Side-chain changes in a minibinder against a Pseudomonas DUF416 protein

A surface that mixes carboxylates with hydrophobic side chains poses a chemical problem: a partner must cover the nonpolar groups without stripping water from charges it cannot compensate. The site considered here, on a DUF416 domain-containing protein from Pseudomonas, is such a surface. All structures and effects on binding are computed predictions, not measurements.

The target sequence, possibly one domain of the protein, is: MTFPSEGKQILLGALRVLTPTERAKFSAWCLYYFETDPGIIVFFEKVLGGQAKNWVASLARRLWSYDGSADISQSDLSFLEVLDWDVDAVSESDIDVSQGLTDYLAAAAFAVKGVLTGREEDIYACSENVINRLDYLMSFNEYETNEDLVEAEFESQVDFLRSVSSGQLKIDWSR

The 65-residue starting binder is: YTEEQEAELEQIHQDFEDSYADLVKEFEEAGDDSPEAKEQFKTKFKGILLRFRYDRIRHALRYGR

In silico complex, binder last:
């Protein structure tokens, strides 16, 4: 855990008051972040294949439209758990995107776990992977940005959770 | 976690600490402060961190239910 416990408690509190469908939408929105990083997506296809990549993208859509049905199940976790590559054999040029792919798959797995368990802590664990990716990029990138990417993501997550709980959720899931 | 699951998690942390300590020792013994040397240290540390975070996440998914 690399973030202040106050931030964690804010997100957990916001998650605690959401319905299961609202929590699933938040998880899907978190997963959409990773789809916007073409380096992660190219690497995903390279090491695990296009079918696995499309399956995870489809999972995000299933989470976005989740209505409490049995569409999300333990078999989804089992599928994610077998997605594996040799992290020790990754080339130097692929290390950063390999790290990003681990965050993406962890987020997907915790999203499914959170739907299955009903625990807000699992949905928080999903969202934490977006924070961890951004923290990684800030820690190791040579280029400065004009803003703290981690703080901006935290604020966006809080804003999303407040909008969904108030019924003002945007239709567009874009990040 | 069971005793076995805790021991596995402890081993993941120990492997990270050992790998990091070895890297720091290698860097200090080389005594090279060039930009190239610093970039190599960063790349090697990223590899150690990748293994550590991968193992931590998979442990949590298997046992943190």

The binder meets the target through its second helix. Residues numbered up to 65 below are the binder's, and all higher numbers are the target's. Each design is compared with the parent sequence, meaning the best one found up to that point.

1. Against the starting sequence, the p.Gly47Arg variant wins on predicted affinity. Glycine only grazes target Ile95, whereas arginine packs against it and hydrogen-bonds to the backbone of Val90 in a neighbouring loop. The long side chain probably helps by supplying both nonpolar contact and a hydrogen-bond donor. The change is carried forward.

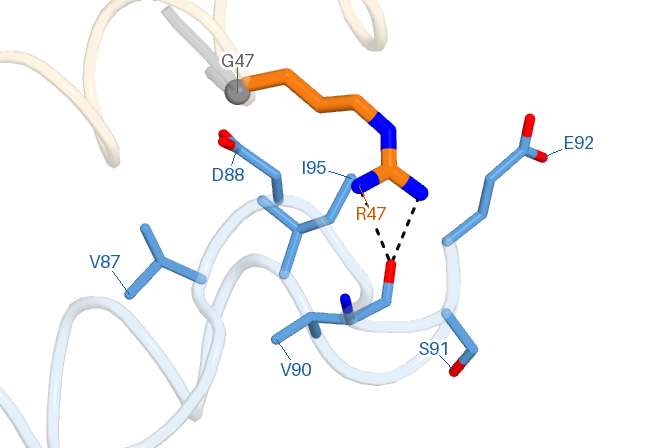
The p.Gly47Arg change near target Val90 and Ile95, with the old side chain gray, the new one orange and target residues blue. In every panel, a dashed line is a polar contact in that particular model; the discussion ignores those that don't recur across predictions.

2. Grafting p.Leu50Phe + p.Tyr54Asn + p.Leu61Val onto the parent sequence loosens its modelled grip. Phe50 keeps the leucine's partners, target Val87, Ser98 and Gln99, while Val61 adds contact with Ala106 and a backbone hydrogen bond to Lys113. Asn54 hydrogen-bonds to Thr102 but gives up the tyrosine's bond to Asp84 and its packing on Trp85 and Val87. That loss is a plausible cause, although no change is isolated.

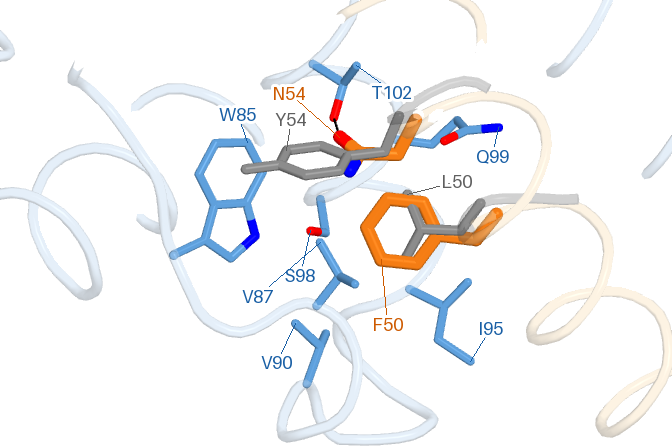
The p.Leu50Phe and p.Tyr54Asn changes, with target Trp85, Val87, Ser98, Gln99 and Thr102.

3. By the model's reckoning, the p.Ile57Glu variant is a stronger binder than the parent sequence. Both side chains pack against target Ala106. Elsewhere, the backbone of binder Ala60 gains a hydrogen bond to Lys113, and Leu61 leaves Ala109. The end of the helix may settle differently, but the contacts offer no clear explanation. Glu57 is retained.

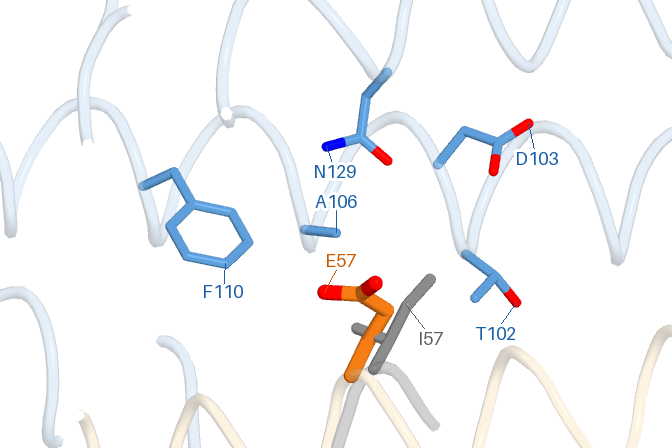
The p.Ile57Glu change, with target Asp103, Ala106, Phe110 and Asn129.

4. Against the parent sequence, the p.Arg51Leu variant loses on computed affinity. Arginine forms a salt bridge with target Asp88, whereas leucine barely reaches Val87 and Asp88. A shorter, uncharged side chain apparently offers this acidic loop little in exchange for the ion pair.

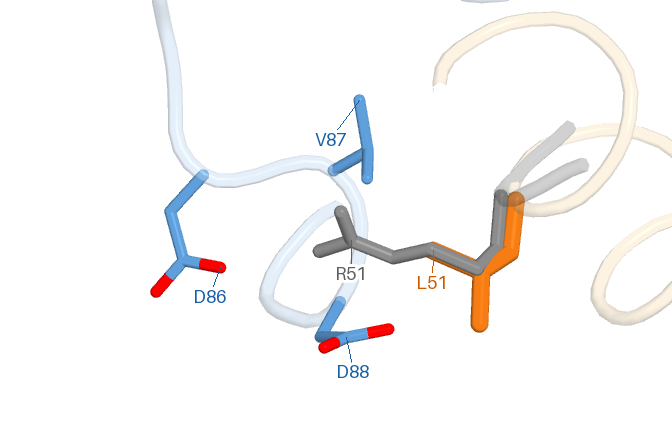
The p.Arg51Leu change beside target Asp86, Val87 and Asp88.

5. Introducing p.Pro35Glu + p.Arg47Leu + p.Ala60Leu weakens the predicted hold on the target. Position 35 has no persistent target contact in either form, and Leu60 only brushes Lys113, without the alanine's backbone hydrogen bond. Leu47 still packs on Ile95 but cannot replace the arginine's bonds to the backbone of Asp88 and Val90. This suggests that nonpolar contact alone is insufficient at 47, though the accompanying changes may contribute.

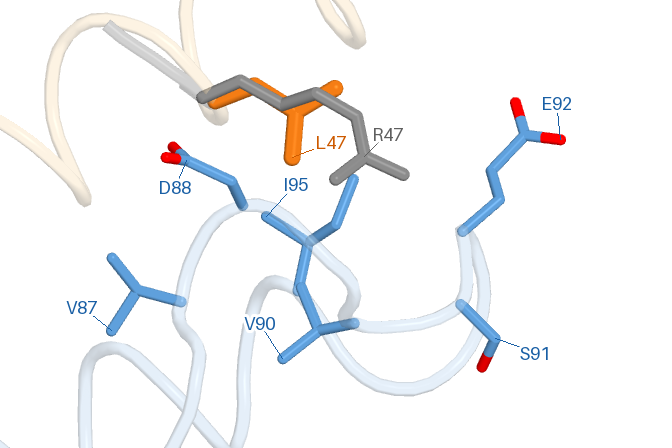
The p.Arg47Leu change, with target Asp88, Val90 and Ile95.

6. The model rates the p.Lys46Asn + p.Arg47Ser + p.Arg65Tyr variant a far weaker binder than the parent sequence. Asn46 keeps the packing on target Ile95, Tyr136 and Phe140 and hydrogen-bonds to Tyr136, but the salt bridge to Asp96 disappears. Ser47 loses the bonds to the loop backbone and scarcely meets Ile95, while Tyr65 gains packing on Phe110. Removing adjacent positive charges from an acidic surface probably outweighs the gains, although the individual costs are unresolved.

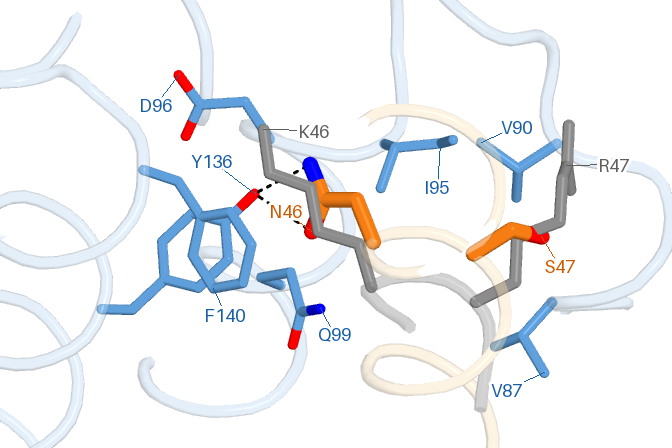
The p.Lys46Asn and p.Arg47Ser changes, with target Val90, Ile95, Asp96, Tyr136 and Phe140.

7. Against the parent sequence, the p.Leu61Val variant roughly ties on predicted affinity. Leucine here rests on target Leu80 and Glu81, whereas valine contacts Glu81, Ala109 and Phe110 and makes a backbone hydrogen bond to Lys113. Meanwhile, binder Ala60 loses its own bond to Lys113, and Arg58 its packing on Glu81. Gains and losses seem to cancel, and the parent sequence stands.

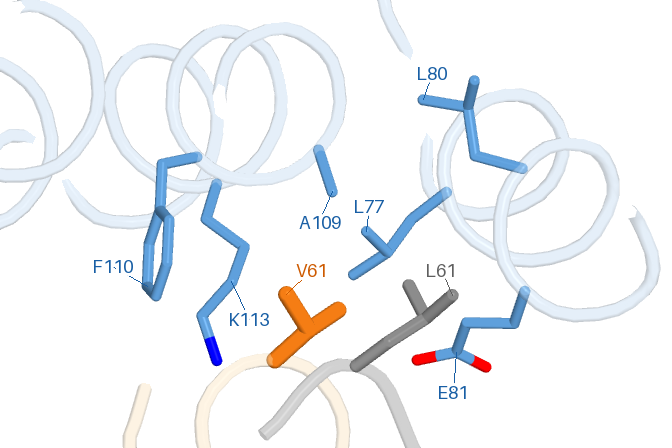
The p.Leu61Val change among target Leu80, Glu81, Ala109, Phe110 and Lys113.

8. Grafting p.Lys46Met + p.Arg47Glu + p.Leu61Tyr onto the parent sequence greatly loosens its computed grip. The variant cannot be placed on the target with confidence, so its contacts are unknown. Methionine removes the charge that pairs with target Asp96, and glutamate would bring a negative charge near Asp88 and Glu92. Poor electrostatic complementarity is a reasonable inference, but the bulkier Tyr61 may also matter.

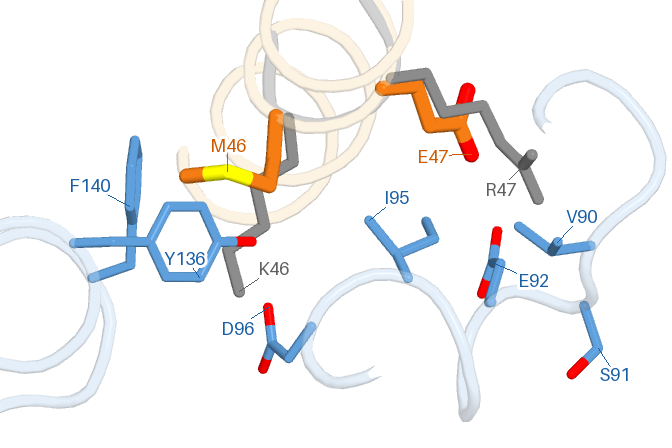
The p.Lys46Met and p.Arg47Glu changes, laid onto the earlier design's pose, with target Glu92, Ile95 and Asp96.

9. By the model's reckoning, the p.Glu4Ala variant binds about as well as the parent sequence. Position 4 lies in the first helix, and neither residue makes lasting contact with the target, which presumably accounts for the indifference. The change is not adopted.

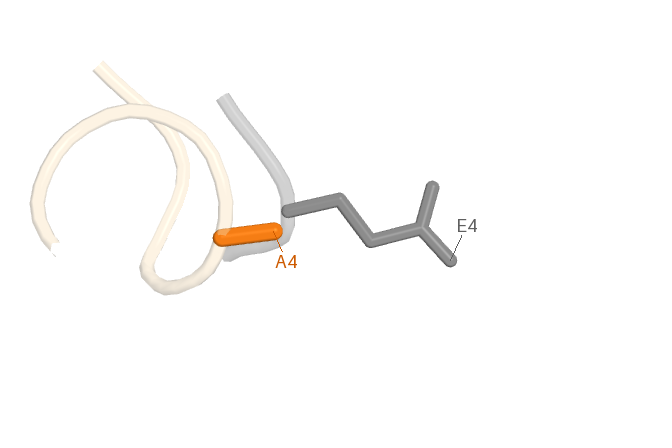
The p.Glu4Ala change, with no target residue close enough to be drawn.

10. Against the parent sequence, the p.Tyr54Trp variant loses on modelled affinity. Tryptophan preserves the packing on target Trp85, Val87 and Thr102, but merely lies against Asp84, to which tyrosine hydrogen-bonds. A larger ring evidently does not make up for a well-placed hydroxyl, a reading that also fits Asn54 in design 2.

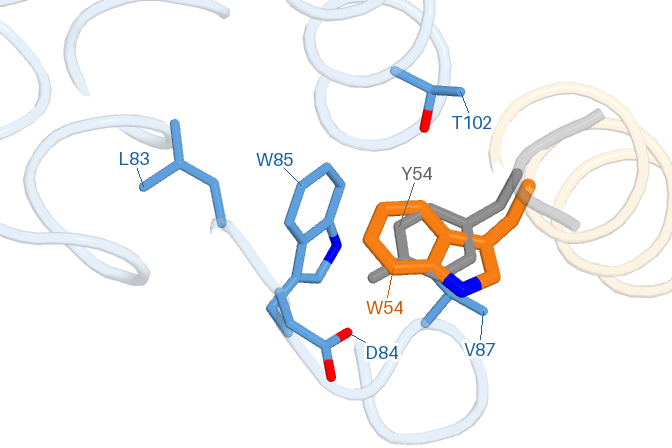
The p.Tyr54Trp change, with target Asp84, Trp85, Val87 and Thr102.

11. Adding p.Tyr1Arg + p.Pro35Glu + p.Leu61Val to the parent sequence tightens its predicted grip. Positions 1 and 35 make no sustained target contact before or after. Val61 repeats its contacts from design 7, and this time Ala60 keeps its bond to target Lys113. Since valine alone only ties, it cannot take the credit, and the contacts leave the gain largely unexplained. All three changes are carried forward.

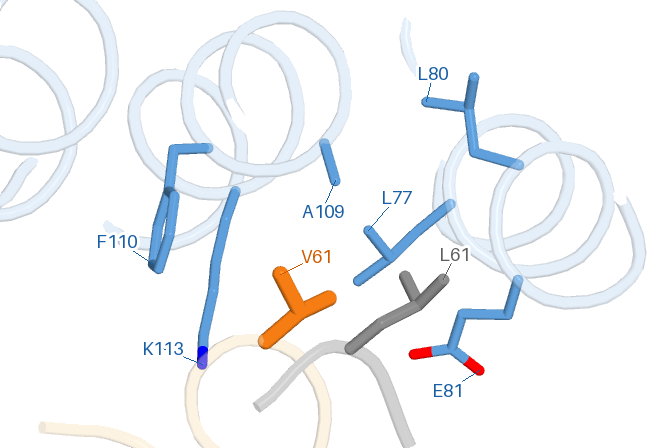
The p.Leu61Val change, with target Glu81, Ala109, Phe110 and Lys113.

12. The p.Lys46Trp variant is expected to be a weaker binder than the parent sequence. Lysine now forms salt bridges with target Asp96 and Glu142 while packing on Ile95, Tyr136 and Phe140. Tryptophan contacts Tyr136, Ser139 and Phe140 but abandons both carboxylates and Ile95, and binder Lys42 loses contact with Phe140. Despite its aromatic neighbours, position 46 appears to need a charge, consistent with designs 6 and 8.

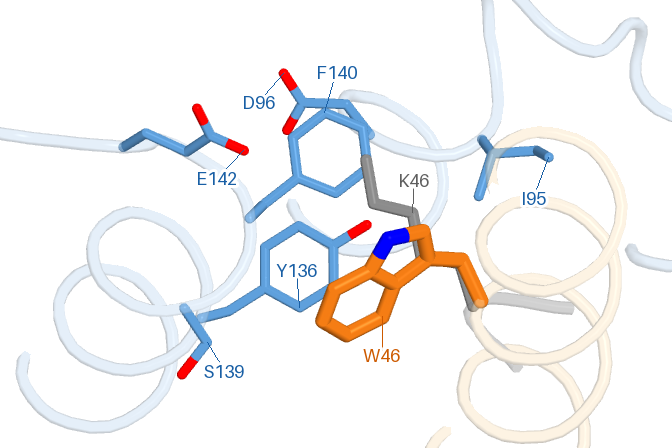
The p.Lys46Trp change, with target Asp96, Tyr136, Phe140 and Glu142.

13. Against the parent sequence, the p.Arg51Tyr + p.Arg53Gln + p.Val61Ile variant loses on predicted affinity. Tyr51 packs on target Val87 and Asp88 and replaces the salt bridge to Asp88 with a hydrogen bond. Gln53 trades a salt bridge to Asp103 for a hydrogen bond to Gln99, and Ile61 contacts Ala106 instead of Phe110. Binder Arg58 gains an ion pair with Asp84, while Tyr54 leaves Thr102. The lost charge at 51 echoes design 4, but the cause is not isolated.

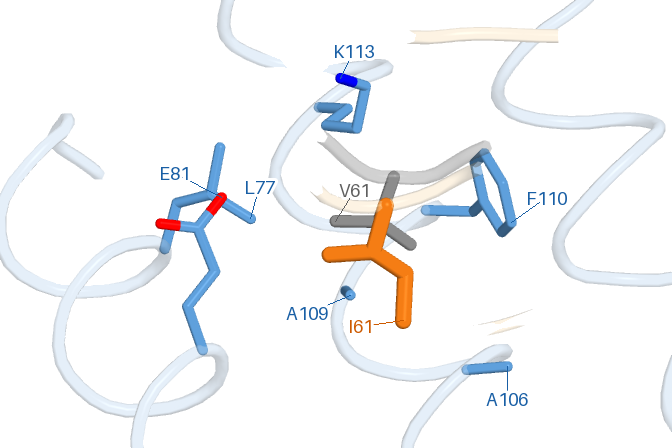
The p.Val61Ile change, with target Glu81, Ala106, Ala109, Phe110 and Lys113.

14. Grafting p.Ala60Met onto the parent sequence leaves its computed grip essentially unchanged. Methionine only skims target Phe110 and Lys113, the backbone hydrogen bond to Lys113 lapses, and binder Arg53 gains one to Asn129. The bond from position 60 thus seems dispensable or readily offset. Alanine stays.

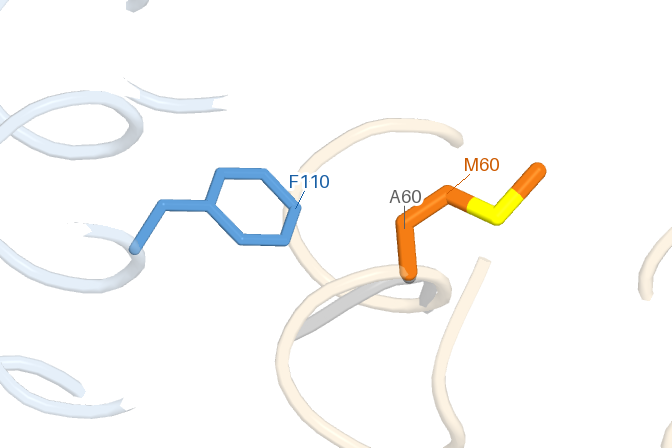
The p.Ala60Met change beside target Phe110.

15. By the model's reckoning, the p.Arg53Gln variant is about as good a binder as the parent sequence. Arginine packs on target Gln99 and pairs with Asp103, whereas glutamine hydrogen-bonds to Gln99. A neutral polar contact apparently suffices here, which points to the other changes as the likelier liabilities in design 13. Arg53 remains.

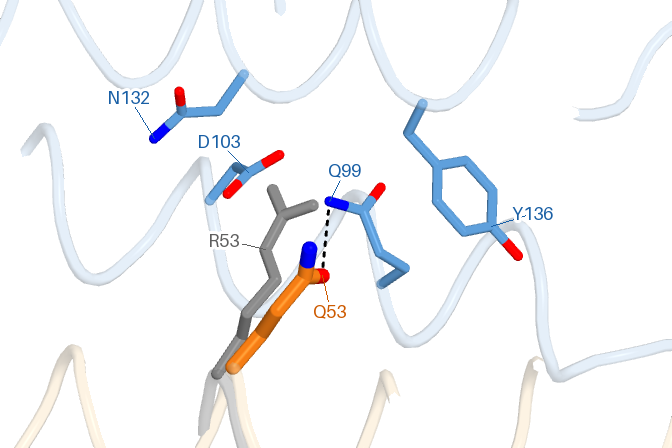
The p.Arg53Gln change, with target Gln99, Asp103, Asn132 and Tyr136.

16. Against the parent sequence, the p.Tyr54Ile variant loses on modelled affinity. Isoleucine touches only target Thr102, forfeiting the packing on Trp85 and Val87 and the hydrogen bond to Asp84. Binder Arg58 pairs with Asp84 instead but releases the backbone of Glu81. Like asparagine and tryptophan, isoleucine fails to combine ring packing with the bond to Asp84, which probably explains the preference for tyrosine.

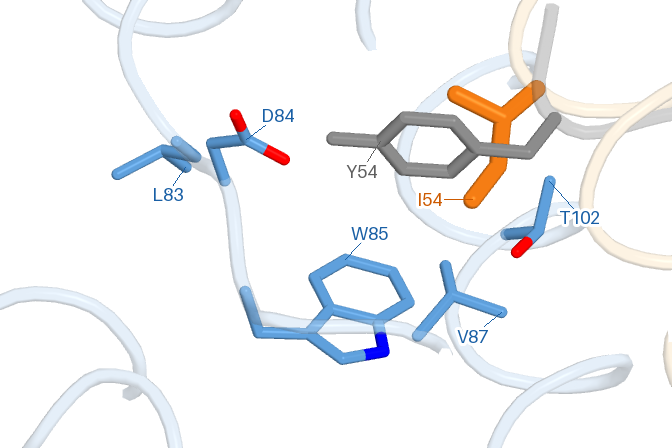
The p.Tyr54Ile change, with target Asp84, Trp85, Val87 and Thr102.

The best sequence overall is design 11, which carries p.Tyr1Arg + p.Pro35Glu + p.Gly47Arg + p.Ile57Glu + p.Leu61Val. It is predicted to bind far better than the starting design, with a confidently modelled interface.

The final sequence is: RTEEQEAELEQIHQDFEDSYADLVKEFEEAGDDSEEAKEQFKTKFKRILLRFRYDRERHAVRYGR

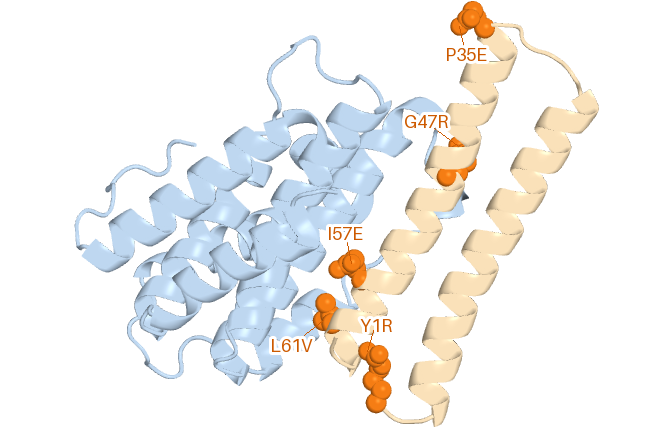
The whole final complex, with the target pale blue, the binder pale orange and side chains that differ from the start as orange spheres.

For this target, the predictions favor a helix that presents long, positively charged side chains at selected positions: Lys46 for target Asp96 and Glu142, Arg47 for Ile95 and the loop backbone at Val90, and Arg51 for Asp88. Position 54 favors tyrosine, which covers Trp85, Val87 and Thr102 while bonding to Asp84. Binder Phe45 and Leu49 pack on Phe140, Leu50 on Val87, and Arg58 bonds to the backbone of Glu81 and Leu83, although none is tested individually.

Glutamate is preferred to isoleucine at 57, for unclear reasons. There is latitude elsewhere, with arginine or glutamine at 53, alanine or methionine at 60, and leucine or valine at 61. The predictions argue against exchanging the charges at 46 and 51 for hydrophobic bulk, against replacing Tyr54, and most strongly against combinations that remove the positive charges at 46 and 47 together.